# Substitutions in an antibody Fv against a bacterial Ryr domain protein

The starting design is an antibody Fv modelled against a bacterial ryanodine receptor Ryr domain-containing protein, where it sits across a helical surface and a neighbouring loop.

Target: MDKEILEKLAERVHIRWMEKRLGEGWTFGPQRSDDEKEHPCLVPYEELTEIEKEYDRATARETLEVLDELGYDLVKRIDDKNR

Starting design: VH: QVQLVQSGAEVKKPGSSVKVSCKASGYTFTEYLLHWVRQAPGQGLEWIGYINPSYGIIEYNQKFKDKATITADESTNTAYMELSSLRSEDTAVYYCARFDWAFDYWGQGTLVTVSS VL: DIQMTQSPSTLSASVGDRVTITCSASSSVFYLHWYQQKPGKAPKLLIYTADNLASGVPARFSGSGSGTEFTLTISSLQPDDFATYYCHQVSSNGTTFGQGTKVEVK

Structure prediction before any mutation:
Amino acid sequence: MDKEILEKLAERVHIRWMEKRLGEGWTFGPQRSDDEKEHPCLVPYEELTEIEKEYDRATARETLEVLDELGYDLVKRIDDKNR
Amino acid sequence: QVQLVQSGAEVKKPGSSVKVSCKASGYTFTEYLLHWVRQAPGQGLEWIGYINPSYGIIEYNQKFKDKATITADESTNTAYMELSSLRSEDTAVYYCARFDWAFDYWGQGTLVTVSS
Amino acid sequence: DIQMTQSPSTLSASVGDRVTITCSASSSVFYLHWYQQKPGKAPKLLIYTADNLASGVPARFSGSGSGTEFTLTISSLQPDDFATYYCHQVSSNGTTFGQGTKVEVK
Repeated sequence: MDKEILEKLAERVHIRWMEKRLGEGWTFGPQRSDDEKEHPCLVPYEELTEIEKEYDRATARETLEVLDELGYDLVKRIDDKNR
Repeated sequence: QVQLVQSGAEVKKPGSSVKVSCKASGYTFTEYLLHWVRQAPGQGLEWIGYINPSYGIIEYNQKFKDKATITADESTNTAYMELSSLRSEDTAVYYCARFDWAFDYWGQGTLVTVSS
Repeated sequence: DIQMTQSPSTLSASVGDRVTITCSASSSVFYLHWYQQKPGKAPKLLIYTADNLASGVPARFSGSGSGTEFTLTISSLQPDDFATYYCHQVSSNGTTFGQGTKVEVK
């Protein structure tokens, strides 16, 4: 599996989780507190530890496994897009 | 099937060093974190640190930051942990473990005995 | 650091007993796992993320709990279940194990 795909998917998993928490009134705190609605992972994906990122990667892997079970392949687009 | 095979037991004198190996097979070595955990005789489990072989990122438990050095060799699917300045309290079984949600596969353990 | 305290430290039980082991965290955790370890062997994953049964683990094992309090339950203890059990948390504050609970023959 392409590392870039997995990391991008993992980051999106994290972003969606953050958006939900922020919308529920949570903010960053160095220790999780449900009473204060504070969570240490309310930071950009790149600031997470590798253990925390690995949980996002695991979620992304499960998503890709479902696509494979349904008989879909990932095909990288090759074109002249400036990226 | 996933396997983690560790190097054999070691008997060491205080002040010396030891390097334990953990050879992975049955999965893509670089796709998972590989952790080290120790267990002193009659004691519980104590986390040492991990390596992400894909990026070469290493994290240590603060207690072991000056004791352990974790490395990996992607060409042989092998992780290593070197323990330096050994003391009698470093006598323990040292495990490697794959991280996938939890520690789902463990090596058989390597006993390191430090005695005069 | 998040401290994990297991209770009891040792439990004497008979085959057929319902066994409950608790794990208390010093602050709220989400990724809480359980392992079984027999003498001379590596730990074996039983339960991941509080209540998910690992592959190949008998249905008599179950986990529950959230926040700071978690339990491992063996509904009907079998001879193969005499072992030491560890809880394990993973969070941004670090990864730590409970001190262990030894389940031994009464």

Binder residues are marked HC (heavy chain) or LC (light chain), and numbering runs sequentially along each chain. All structures and outcomes here are computed predictions of the interface, with nothing measured.

At the centre, HC L33, Y50, F99 and W101 cover a stretch of target helix bearing E50, I51, E54, Y55 and A58, while LC Y31, H33 and V90 gather around target Y55. Toward the edges, the HC loops reach target K3, E7 and R61, and the LC loops meet target Q31, R32 and E52. Each candidate is made from and compared with the reference, the best design so far.

1. What happens with HC F99Y + LC Y31F? The pair is predicted to destabilize the complex greatly. In the reference, HC F99 lies against target I51, E54 and Y55, and LC Y31 also leans on target Y55. One ring gains a hydroxyl and the other loses one. A polar group may be hard to accommodate at central HC position 99, but the candidate cannot be placed reliably, and neither substitution can be singled out.

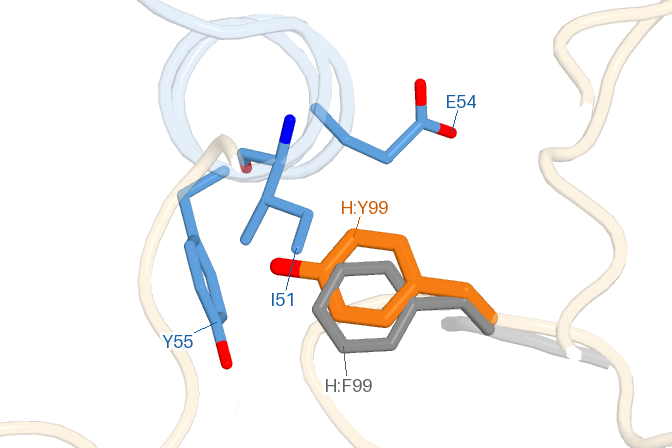
HC F99Y is overlaid on the reference pose near target I51, E54 and Y55, with the old side chain gray, the new one orange and target residues blue. Here and below, any dashes link polar atoms that lie close in one sampled model; the discussion ignores those that don't recur across predictions.

2. How does HC Y50H fare? It is predicted to destabilize the complex. This CDR-H2 tyrosine rests on target E50 and I51 and hydrogen bonds to the E50 backbone. Histidine is shorter and plausibly cannot do both jobs, although no dependable binding arrangement emerges to confirm that.

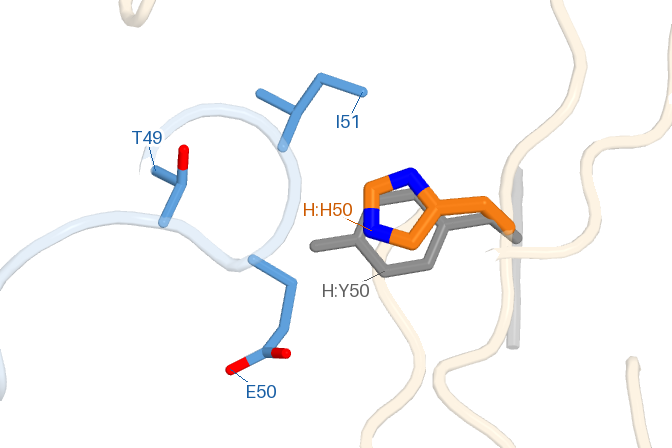
HC Y50H is shown beside target T49, E50 and I51.

3. What about HC Y50N + LC Y31L? A large destabilization of the complex is predicted. The binder gives up one aromatic ring against target E50 and I51 and another against target Y55. Lost contact surface is a reasonable explanation, but the placement of the smaller replacements is uncertain. The starting design remains the reference.

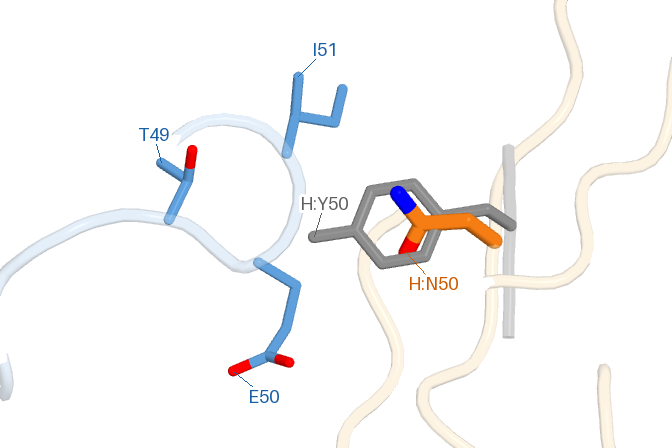
HC Y50N appears with target T49, E50 and I51.

4. What comes of HC E31D + HC D100Y? Together they are predicted to stabilize the complex. HC position 31 keeps its backbone hydrogen bond to target R61. In CDR-H3, where D100 only grazes target A58, tyrosine settles against that alanine and hydrogen bonds to target E62. Replacing an acid with a hydrogen bond donor near a glutamate probably helps, even as HC S54 loses its backbone bond to target K3. Both substitutions carry forward and share the credit.

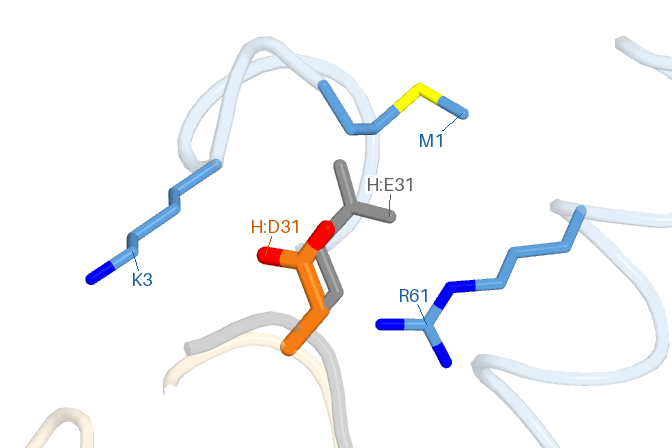
HC E31D is drawn with target M1, K3 and R61.

5. Where does HC I57T + LC S27P lead? This candidate is predicted to destabilize the complex severely. HC I57 lies along target E50, whereas LC S27 now only brushes target Q31 and R32. Threonine offers less nonpolar surface, and proline could distort the CDR-L1 backbone. Either might matter, but the modelled complex is too uncertain to show new contacts.

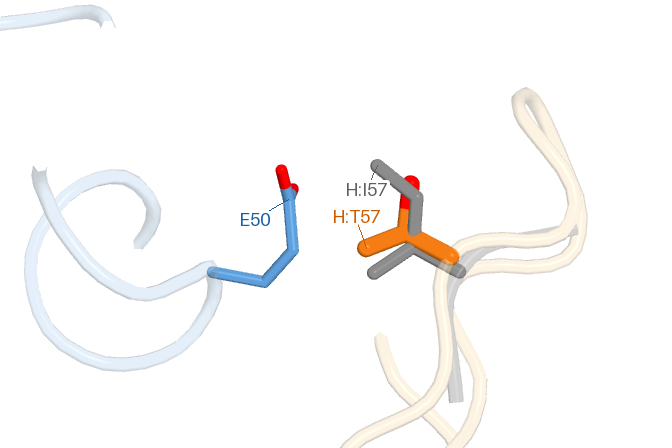
HC I57T is shown next to target E50.

6. How does the complex respond to HC T30I + HC Y32I? The prediction is strong destabilization. In the reference, HC T30 makes slight contact with target K3, and HC Y32 rests against target R61. Branched isoleucine may be a poor substitute for a flat ring beside arginine, and both positions lose a hydroxyl. With no trustworthy placement for the candidate, this remains an inference.

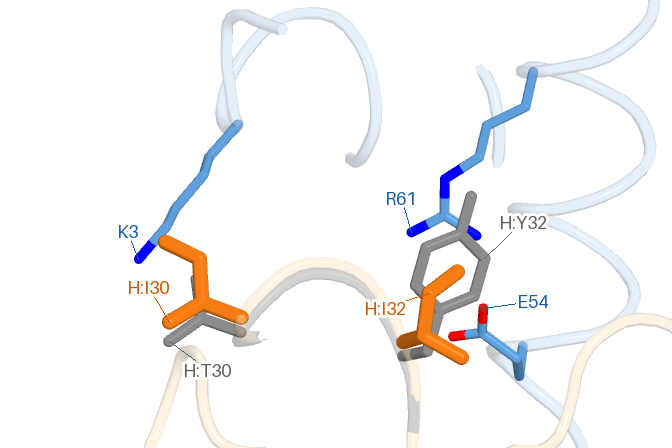
HC T30I and HC Y32I appear with target K3, E54 and R61.

7. What is the effect of LC Y31L + LC G94A? These substitutions are predicted to destabilize the complex. Leucine still touches target Y55, as the tyrosine does, and LC position 94 has no lasting target contact in either form. The contacts therefore do not explain the result. A ring may fit target Y55 better, or CDR-L3 may need the flexibility of glycine.

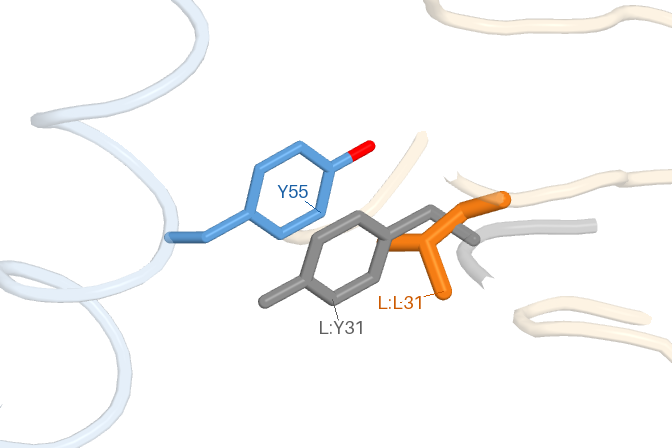
LC Y31L is drawn beside target Y55.

8. What does LC S28R do? On its own, it is predicted to destabilize the complex sharply. The serine sits against target R32 and hydrogen bonds to target D34. Arginine could in principle pair with that aspartate, but it also brings bulk and positive charge next to target R32. Crowding or repulsion seems likely, though the candidate's binding geometry is unresolved.

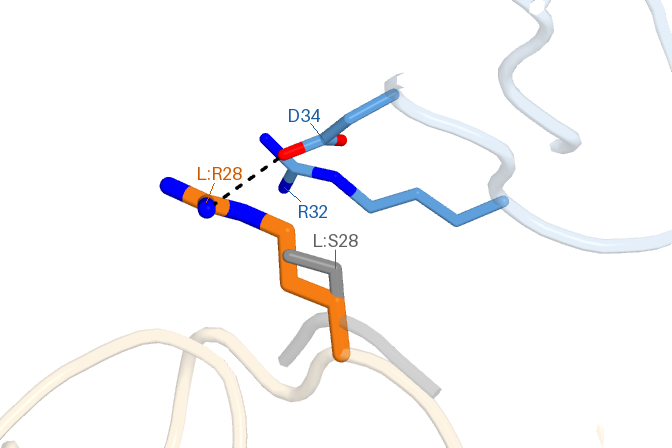
LC S28R is shown with target R32 and D34.

9. How does HC W101H compare? It is predicted to stabilize the complex and joins the reference. Tryptophan spreads over target Y55, A58 and T59. Histidine gives up that coverage, keeps the backbone hydrogen bond to target Y55 and adds a hydrogen bond to target E62. Near this glutamate, a well-placed polar partner appears to be worth more than a large hydrophobic ring.

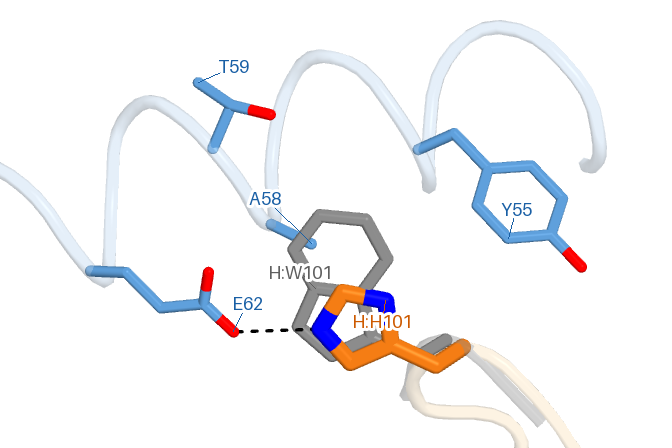
HC W101H appears among target Y55, A58, T59 and E62.

10. What follows from HC N52Q + HC H101L? The complex is predicted to be destabilized. HC N52 hydrogen bonds to target E50, which the longer glutamine only skims. Leucine at HC position 101 keeps the backbone bond to target Y55 and leans on that residue, but cannot hydrogen bond to target E62. Each substitution removes a polar link to a glutamate, so either or both may be responsible.

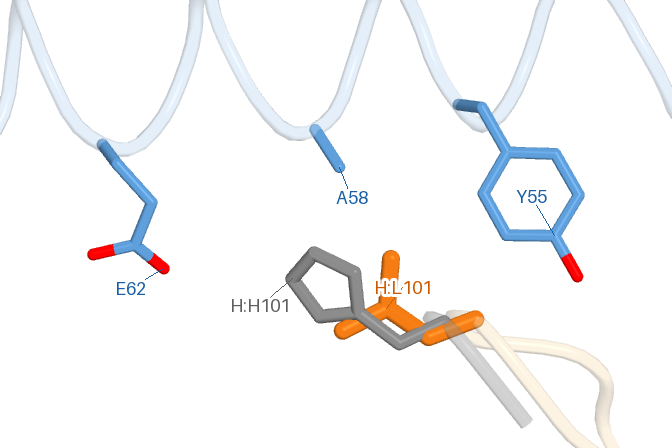
HC H101L is drawn with target Y55, A58 and E62.

11. What results from HC S54D + LC V90L? The combination is predicted to destabilize the complex. Aspartate turns a hydrogen bond with target K3 into a salt bridge, and leucine retains contact with target I51 and Y55 while adding a backbone bond to the latter. Elsewhere, the HC gains packing against target A58 and R61, but HC Y100 loses its hydrogen bond to target E62 and HC H101 its backbone bond to target Y55. Those CDR-H3 losses may outweigh the gains. The reference is unchanged.

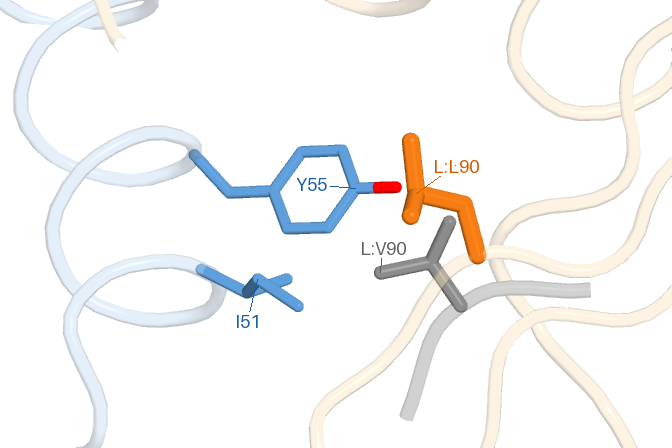
LC V90L is shown beside target I51 and Y55.

12. How does HC S54D + LC F30D turn out? This pairing is predicted to stabilize the complex, and both substitutions are kept. HC D54 again forms a salt bridge with target K3. Where LC F30 hardly reaches target R32, aspartate makes a salt bridge to it and hydrogen bonds to target H39. LC V29 adds a backbone bond to target R32, though LC V90 loses contact with target I51. Charge matching at the target loop is a plausible reason this pair fares differently from the previous one.

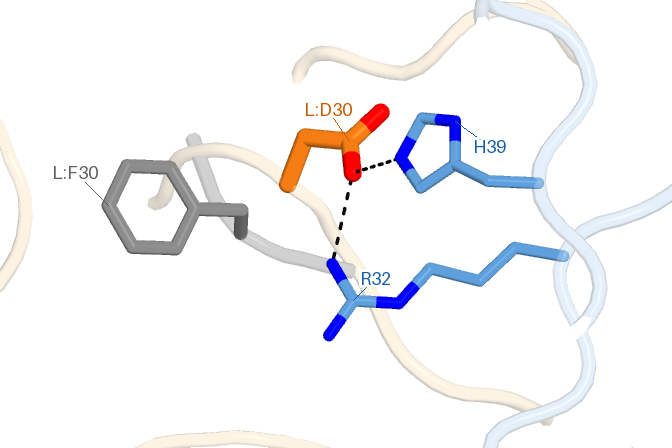
LC F30D appears with target R32 and H39.

13. What do LC V90L + LC S91D + LC T95S bring? Stabilization of the complex is predicted, and all three enter the reference. LC position 90 trades packing against target Y55 for a backbone bond to it and contact with target I51. LC D91, replacing an unengaged serine, sits near the like charge of target E52, while LC position 95 stays off the target. HC Y100 gains hydrogen bonds to target E65 and the E62 backbone, and HC Y32 meets target R61. However, HC H35 and F99 leave target I51, and HC Y50 loses its bond to the target E50 backbone. The benefit may come from this wider resettling, with no single substitution clearly responsible.

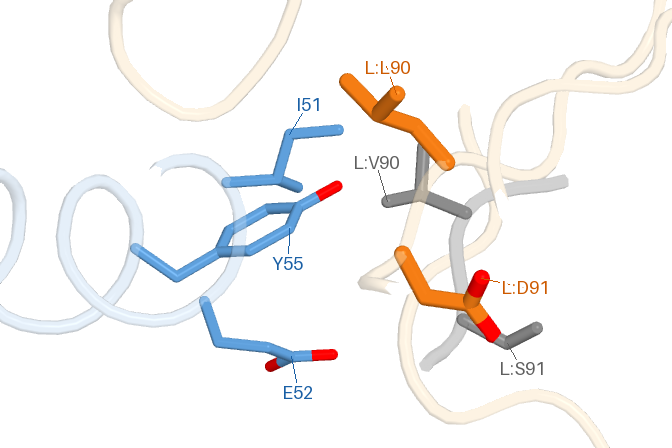
LC V90L and LC S91D are drawn with target I51, E52 and Y55.

14. What changes with HC L34M + HC F103L? They are predicted to stabilize the complex and are carried forward. Neither position holds a steady target contact before or after. Even so, HC Y50 gains a hydrogen bond to the target I51 backbone, HC N52 settles against target E50, and HC F99 returns to target I51, while HC T30 loses a backbone bond to target K3. The effect is probably indirect, perhaps through repacking beneath the binding loops.

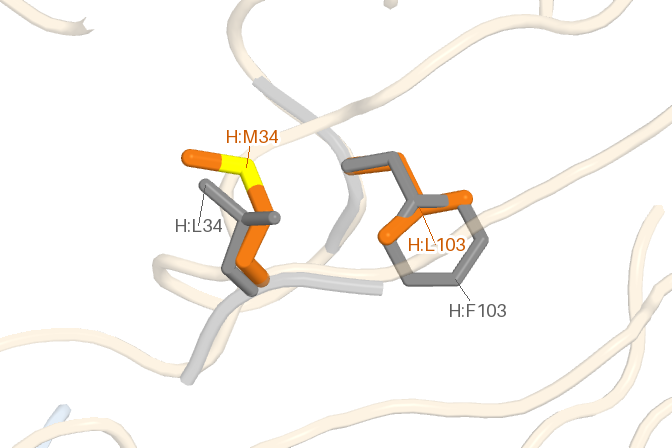
HC L34M and HC F103L are shown with no target residue near enough to draw.

15. How does LC N93S fare? It is predicted to leave the stability of the complex essentially unchanged, so the reference stands. Asparagine only brushes target Q31, and serine makes no persistent contact. LC D30 also loses its packing against target R32, apparently at little net cost. The amide at LC position 93 seems to contribute little here.

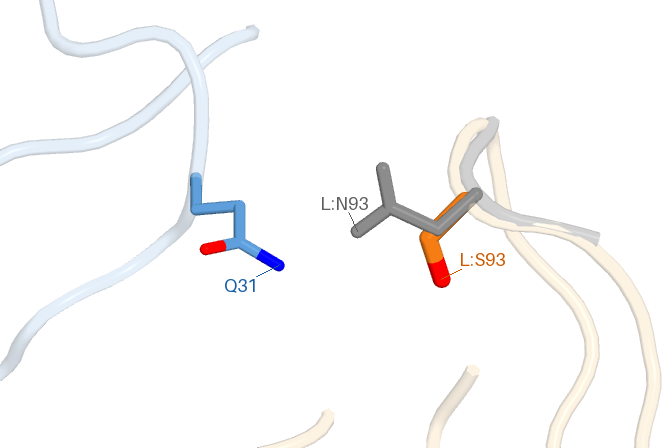
LC N93S appears beside target Q31.

16. What happens with HC Y100D + LC L90S? The pair is predicted to destabilize the complex and is set aside. HC Y100 lies against target A58, R61 and E65 and hydrogen bonds to E65 and the E62 backbone. Aspartate exchanges all this for a salt bridge with target R61, while HC D31 loses its own bridge to that arginine. Serine at LC position 90 keeps the backbone bond to target Y55 but no longer covers target I51. Reduced packing at both sites is a likely cause.

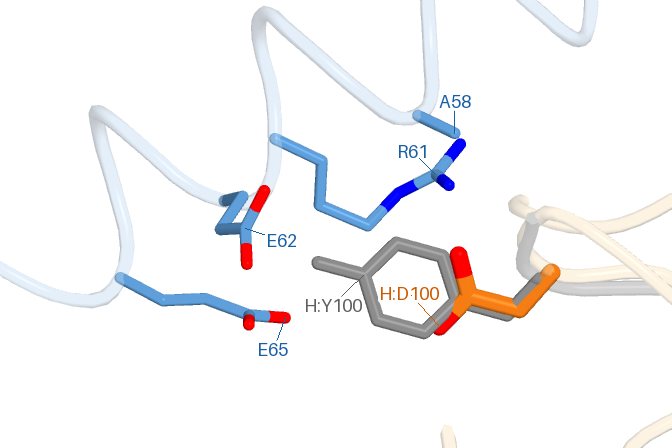
HC Y100D is drawn with target A58, R61, E62 and E65.

The best design overall is candidate 14, predicted to form a far more stable complex than the starting design. It carries HC E31D + L34M + S54D + D100Y + W101H + F103L and LC F30D + V90L + S91D + T95S, and its interface is modelled with confidence.

Final design: VH: QVQLVQSGAEVKKPGSSVKVSCKASGYTFTDYLMHWVRQAPGQGLEWIGYINPDYGIIEYNQKFKDKATITADESTNTAYMELSSLRSEDTAVYYCARFYHALDYWGQGTLVTVSS VL: DIQMTQSPSTLSASVGDRVTITCSASSSVDYLHWYQQKPGKAPKLLIYTADNLASGVPARFSGSGSGTEFTLTISSLQPDDFATYYCHQLDSNGSTFGQGTKVEVK

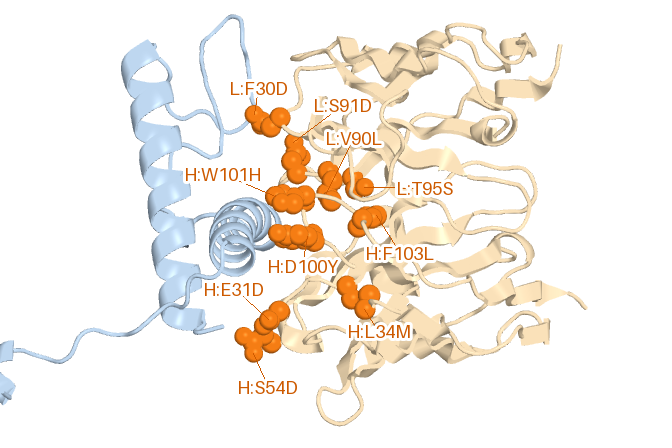
The whole final complex shows the target in pale blue, the binder in pale orange and side chains that differ from the start as orange spheres.

What does this target want from a binder? The predictions favor an aromatic and nonpolar centre over target I51 and Y55, supplied by HC L33, Y50 and F99 and LC Y31, H33 and L90. Around it, they favor hydrogen bond donors for the target's glutamates: HC N52 for E50, HC H101 for E62, and HC Y100 for E65, with its ring covering target A58 and R61. At the basic edges they favor short acids, with HC D31 bridging target K3 and R61, HC D54 bridging target K3, and LC D30 bridging target R21 and R32. Each of these acids arrives alongside another substitution, so its individual worth is uncertain.

The predictions argue against histidine in place of HC Y50 and against arginine in place of the small LC S28. Less directly, paired substitutions caution against altering HC Y32, N52, I57, F99 or Y100, or LC Y31. A new salt bridge is not enough by itself, and seems most useful when the CDR-H3 hydrogen bonds survive alongside it.